Side-chain variation in a nanobody modelled against a bacterial RNA helicase

The target was an RNA helicase from Pseudomonadota, possibly a single domain of it. The site was a largely helical surface of mixed polar and hydrophobic character.

Target sequence: MNELDTVVDWMLIRLNQDTCLYQDDVIDYLIKANLEHLTAENAEGNQVLRDKVLAVFKQKTLDDVVWVQRGLYWRFRVLEDEPSRMARW

Starting nanobody sequence: QVQLVESGGGMVQPGGSLRLSCAASGFTFSDYYMSWVRRAPGKGPEWVSYITAGGSIKLYADSVKGRFTISRDNAKNTLYLQMNSLKPEDTALYYCARLRLQGLIADYWGQGTQVTVSS

This is the structural model for those sequences.
């Protein structure tokens, strides 16, 4: 539990620092921190964050953060966004 | 109604220690990042430290690293600042502040508690 909170806090701090947060950068952080067990392989064989990390991130960010599918990153919501956590661009 | 009440300030000699407390009410304390900000005489506000909602990450201004420790007790809705090896330049009014998620910007703070370090 504490490791999930630490990872998600790192994600939030990094998101605030850079205004966007790439999934690949989170995975790199996890590998370097010996937390690779918090990653998984998706159906296409690509390394992604495990659902339990994403669930805590969603719980802490609610509707304030969106996933941008085209760039594989999160950013803070803007007024133009649809009311979902997913953005096309 | 959000309230933050700082306490524990006082007068100490250089090299001394103080522990500041901040009692929080009117919001779910454990959901928020919290911070300490200080204002020295004749200067603007200076960020001192912040702590994540669960306490997992703590960050400090370079001027206080190694001397100050931020902590929180979410069961008691209380934020703390342990200040060791105090210097005259630490003399300031110390504020407890709540941070918004986006920007990590203070949206509420208390009236502050005075810390005076003088020989």

No binding was measured; every structure was computed, and every outcome was inferred from those predictions. Numbering ran sequentially along each chain, without an antibody scheme.

The starting binder used all three binding loops. Its Y33 (CDR1) and T52, S56 and I57 (CDR2) gathered around target D9, while residues 101 to 104 (CDR3) met a patch including target L12, N16 and F76. Each swap was made in the binder and judged against the incumbent, the best design up to that point.

Trial 1 made the swap D31N at a CDR1 aspartate with no steady target contact. What followed was far looser predicted binding. The variant could not be placed confidently on the target, a result the starting contacts did not explain.

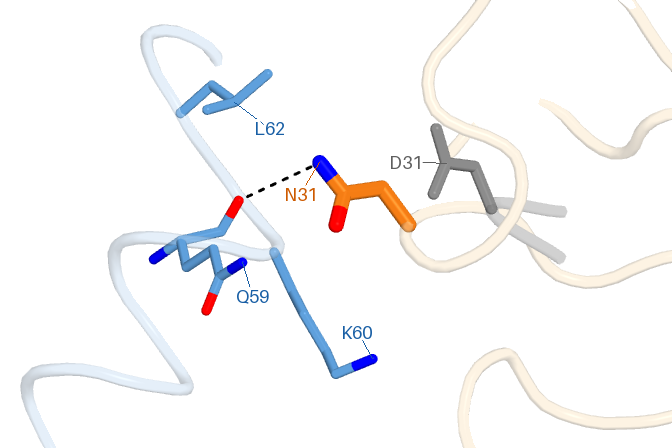
D31N is shown with the old side chain in gray, the new one in orange, and target Q59, K60 and L62 in blue. Throughout, dashed lines are the polar contacts of just the one model drawn; the description keeps to bonds found in a majority of the models.

Trial 2 introduced G103E in CDR3, where the glycine backbone hydrogen-bonded to target N16. Predicted affinity worsened sharply, and no reliable complex emerged. A charged side chain may have been hard to accommodate where the loop previously had none.

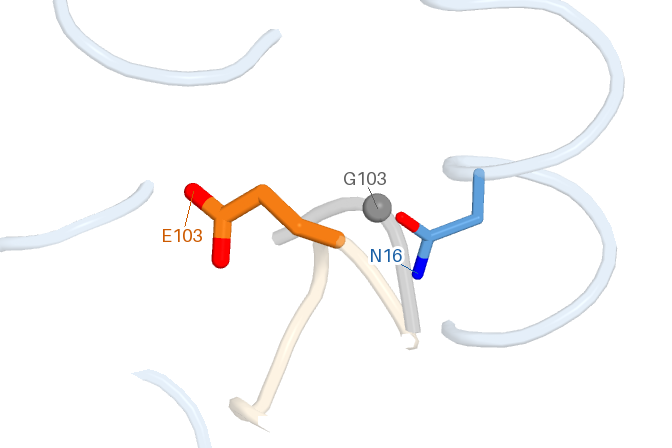
The G103E variant is laid onto the earlier design's pose, with target N16.

Trial 3 tested A53P at a CDR2 alanine that lacked a consistent partner. The computed verdict was greatly improved binding, and the variant became the incumbent. The proline rested against target L12 and K60, probably adding nonpolar contact while stiffening the loop. Binder D31 gained a hydrogen bond to target Q59, and binder Y33 traded its bond to target D9 for one to the L12 backbone. Binder I57 lost target W10, and binder G103 lost its bond to target N16.

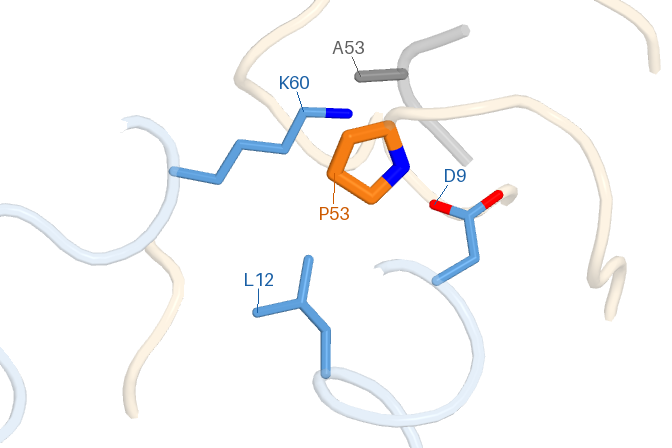
A53P is shown with target D9, L12 and K60.

Trial 4 applied L59D to a CDR2 leucine that only grazed target I13. The model rated the interface about the same, so the incumbent stayed. The aspartate made no lasting contact, while binder T52 gained one with target I13. Position 59 seemed peripheral enough to tolerate a charge.

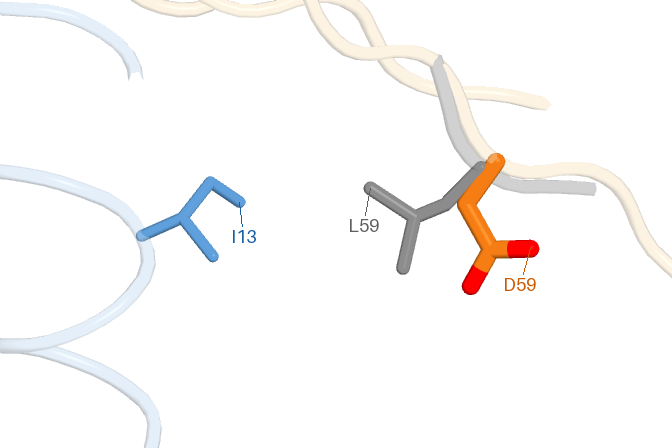
L59D is shown with target I13.

Trial 5 combined Y50S+T52I in CDR2. The tyrosine had brushed target I13, and the threonine had lain against target D9 and hydrogen-bonded to it. With both swaps, predicted binding became far looser, and no dependable pose remained. Losing the threonine hydroxyl was a plausible cause, although the two effects were not separated.

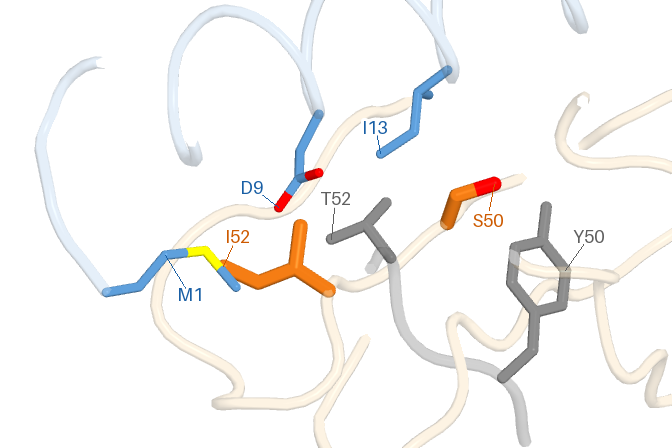
Y50S+T52I is shown with target M1, D9 and I13.

Trial 6 paired S30T+D31N in CDR1. The serine had lightly touched target K60, while the aspartate had contacted K60 and hydrogen-bonded to target Q59. Predicted affinity improved, and both swaps were carried forward. Binder T30 formed a backbone hydrogen bond to target K60, and N31 kept the aspartate's bond to Q59 and contact with K60. The contrast with trial 1 suggested that the effect of D31N depended on its surroundings, which now included binder P53 and T30.

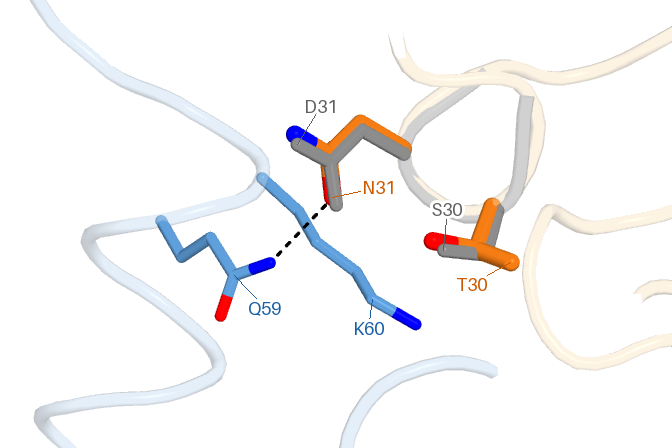
S30T+D31N is shown with target Q59 and K60.

Trial 7 introduced P53I+G54E, where the proline had met target L12 and K60 and the glycine backbone had bonded to target D9. The predicted verdict was greatly reduced binding, with no trustworthy placement. The pair may have distorted CDR2, or the glutamate may have been repelled by D9.

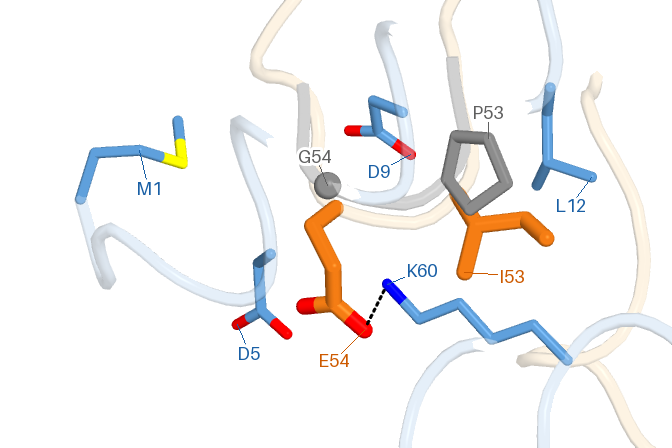
P53I+G54E is shown with target M1, D5, D9, L12 and K60.

Trial 8 tested P53Q alone, replacing the ring that lay against target L12 and K60. The model indicated a much weaker interface and settled on no clear pose. A flexible, polar glutamine probably supplied neither proline's backbone restraint nor its compact nonpolar surface.

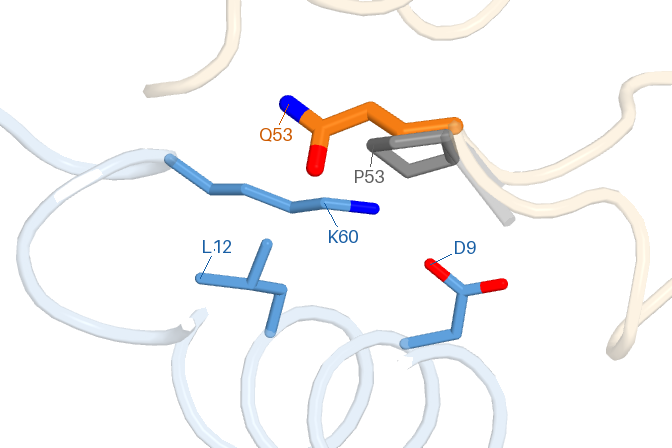
P53Q is shown with target D9, L12 and K60.

Trial 9 made the swap T52N at the threonine hydrogen-bonded to target D9. The result was far looser predicted binding, without a credible complex. Since asparagine can also donate hydrogen bonds, the position appeared to depend on threonine's particular reach and shape.

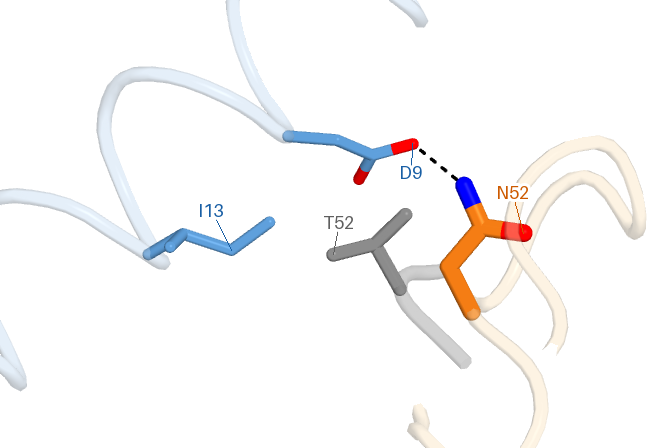
T52N is shown with target D9 and I13.

Trial 10 joined N31D+L104F. The asparagine had engaged target Q59 and K60, and the CDR3 leucine had leaned on target N16. Computed affinity fell steeply, and the binder's position became uncertain. The restored charge, the bulkier ring or both could have been responsible.

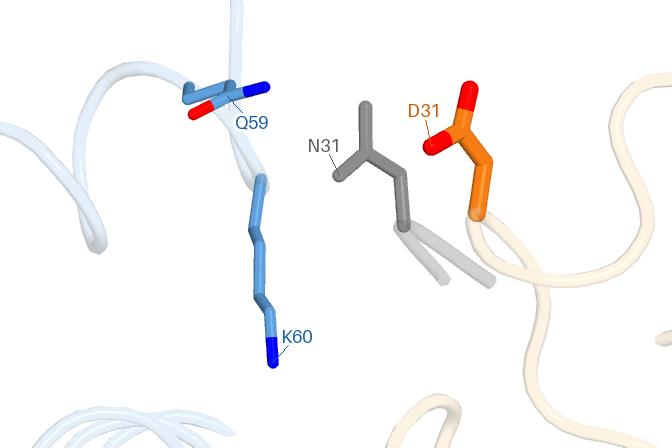
N31D is shown with target Q59 and K60.

Trial 11 combined S56G+Q102F. The serine had touched target T6 and bonded to target D9 through both backbone and side chain, while the glutamine had rested on target F76. The modelled verdict was much poorer binding, with no convincing pose. Removing the hydroxyl may have loosened the hold on D9, or the new ring may have crowded CDR3.

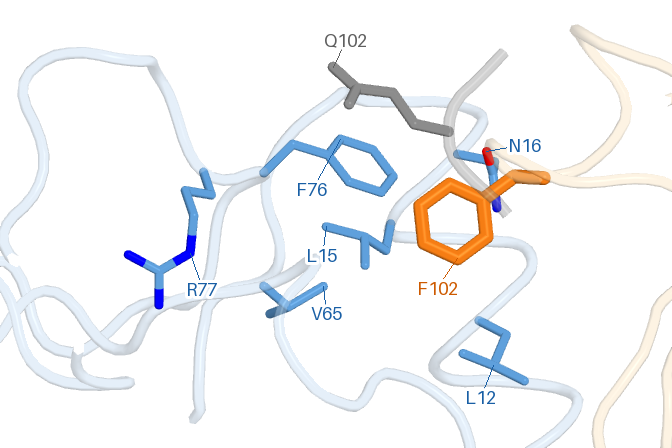
Q102F is shown with the variant laid onto the earlier design's pose, alongside target L12, L15, N16, V65, F76 and R77.

Trial 12 applied Y50F to the tyrosine that skimmed target I13. In the model, interface strength was about unchanged, and the swap was not retained. The phenylalanine settled against I13, and hydrogen bonds appeared from binder N31 to the target Q59 backbone and from the binder L101 backbone to target N16. The tyrosine hydroxyl seemed dispensable, and the extra contacts brought no evident benefit.

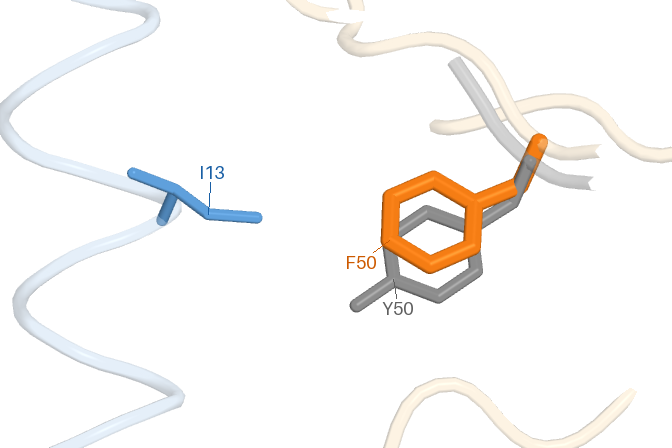
Y50F is shown with target I13.

Trial 13 introduced N31L at the asparagine that bonded to target Q59 and touched K60. Predicted binding became far looser, and the pose shifted. The leucine lay against target D64 and F76, with its backbone bonded to N16. Binder T28 reached target L62 and D64, while binder Y33 lost its bonds to the target L12 and I13 backbone. A hydrophobic residue here may have favored a different patch at the expense of the existing fit.

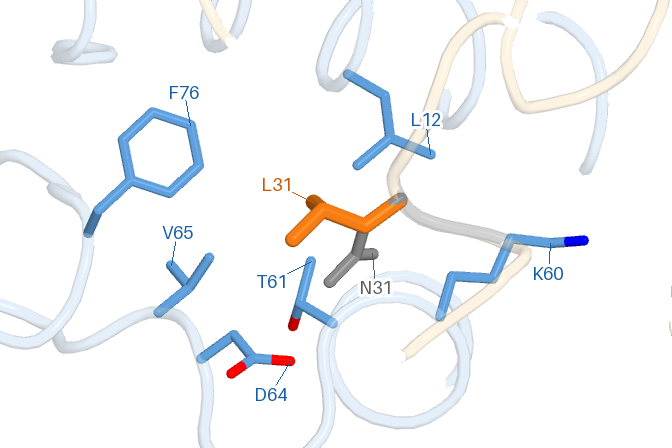
N31L is shown with the old binder laid onto the new pose, alongside target L12, K60, T61, D64, V65 and F76.

Trial 14 tested N31D alone, at the same contact with target Q59 and K60. Predicted affinity worsened. The aspartate still bonded to Q59 and touched both residues, so the contacts did not explain the decline. The comparison did show that asparagine was preferred in this background, and it suggested that L104F had added to the larger loss in trial 10.

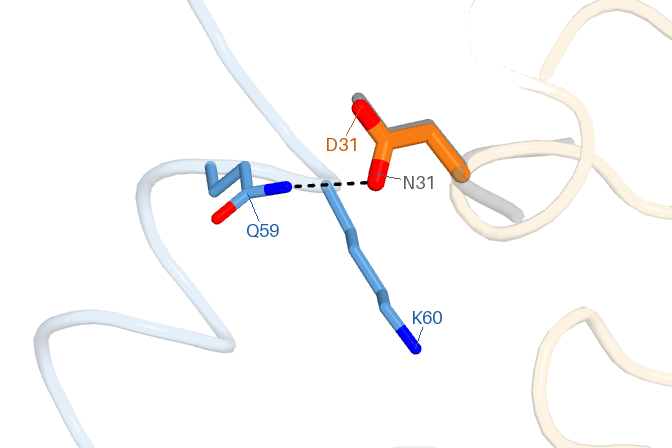
N31D is shown with target Q59 and K60.

Trial 15 paired G54S+Q102F, altering the glycine whose backbone bonded to target D9 and the glutamine beside target F76. The computed verdict was severely reduced binding, and no pose was well supported. The CDR2 turn may have needed glycine's conformational freedom, but Q102F was also present in trial 11 and could have explained both losses.

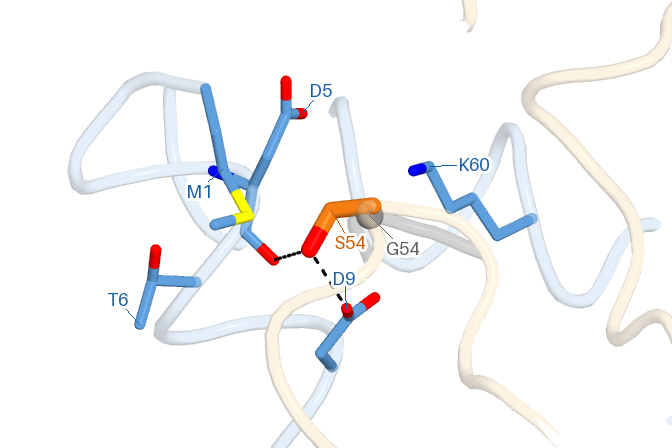
G54S is shown with target M1, D5, T6, D9 and K60.

Trial 16 made the swap Y33F in CDR1. The tyrosine had lain against target L12 and I13 and hydrogen-bonded to their backbone and to target N16. The model predicted a stronger interface, and the variant became the incumbent. The phenylalanine kept both nonpolar contacts, binder N31 added contact with target Q59 and a bond to its backbone, and binder T52 reached target I13. The hydroxyl's bonds may not have repaid the cost of burying it.

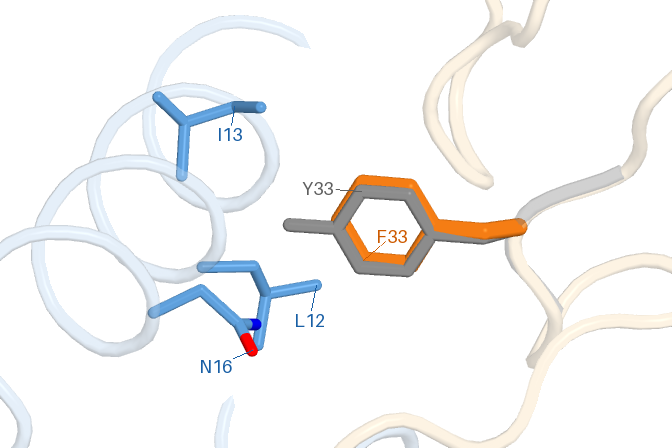
Y33F is shown with target L12, I13 and N16.

Trial 17 combined Y50S+P53I, replacing the tyrosine at the edge of target I13 and the proline against target L12 and K60. Predicted binding loosened. The serine found no steady partner, while the isoleucine touched K60 and made a backbone bond to target D9 but missed L12. Binder N31 exchanged its bond to target Q59 for one to the K60 backbone. Losing proline may have reseated the loops, although Y50S could have contributed.

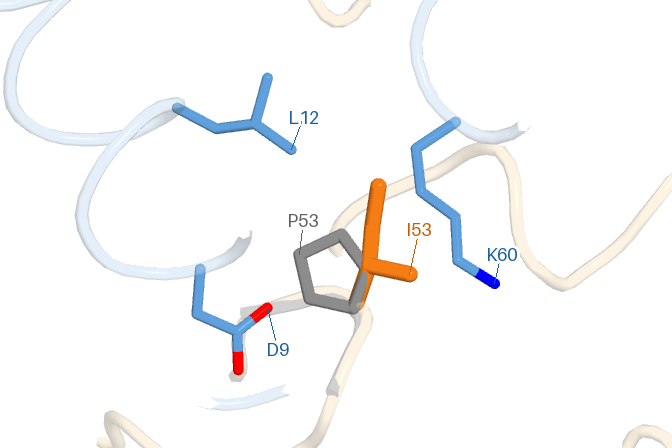
P53I is shown with target D9, L12 and K60.

Trial 18 applied L101D to the CDR3 leucine nestled among target L12, T61 and F76, its backbone bonded to N16. Expected affinity dropped greatly. The backbone bond survived, but the nonpolar contacts vanished and the carboxylate sat near target D64. Binder N31 also lost contacts with target Q59 and K60. Lost hydrophobic burial and repulsion between like charges were the likely causes.

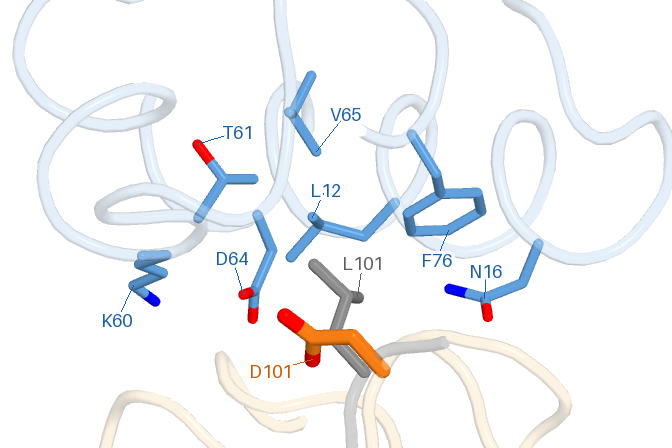
L101D is shown with target L12, N16, K60, T61, D64, V65 and F76.

Trial 19 introduced S56D at the serine that touched target M1, T6 and D9 and hydrogen-bonded to D9. The predicted verdict was reduced binding. The aspartate bonded to T6 and kept the backbone bond to D9, but the side-chain bond to D9 and the M1 contact disappeared. Binder L101 also lost target L12. A carboxylate was probably a poor substitute for a hydroxyl donor beside an acidic residue.

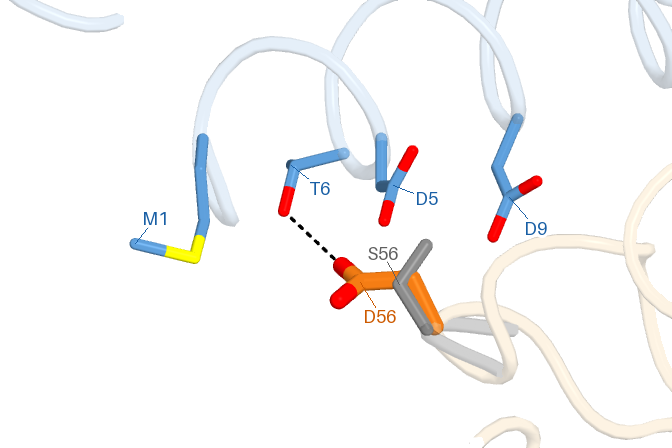
S56D is shown with target M1, D5, T6 and D9.

The best design overall was that of trial 16, carrying S30T+D31N+Y33F+A53P. Its predicted binding was far better than that of the start, and its interface was modelled with confidence.

Final nanobody sequence: QVQLVESGGGMVQPGGSLRLSCAASGFTFTNYFMSWVRRAPGKGPEWVSYITPGGSIKLYADSVKGRFTISRDNAKNTLYLQMNSLKPEDTALYYCARLRLQGLIADYWGQGTQVTVSS

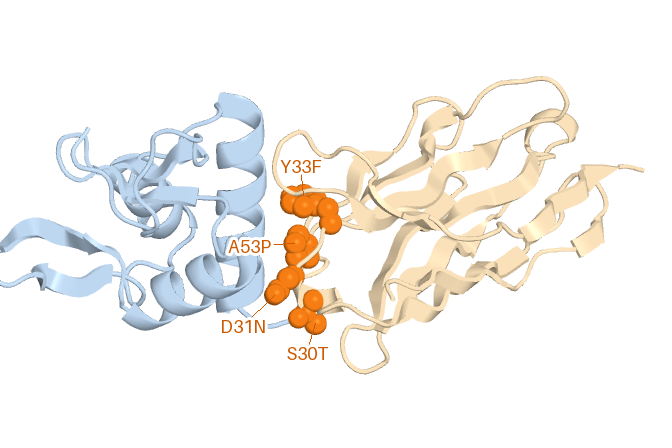
The final complex is shown with the target in pale blue, the binder in pale orange, and side chains that differ from the start as orange spheres.

Taken together, the predictions favored a binder that surrounded target D9 with hydrogen-bond donors and covered the nonpolar surface of target L12, I13 and F76. In CDR2, this meant small hydroxyl side chains at 52 and 56, backbone bonds from G54, G55 and S56, and I57 alongside. Proline at 53 gave the one large gain. In CDR1, the predictions preferred phenylalanine to tyrosine at 33 and, with T30 and P53 present, asparagine at 31 facing target Q59. In CDR3, they favored a hydrophobic leucine at 101, with binder Q102 and L104 resting on target F76 and N16, respectively.

The predictions tolerated Y50F and L59D at the margin but disfavored acidic residues at binder positions 56, 101 and 103, asparagine at 52, glutamine at 53 and leucine at 31. Isoleucine at 52 or 53, serine at 50, replacements for G54, and phenylalanine at 102 or 104 were tested only in pairs, so the case for avoiding each of them remained less certain.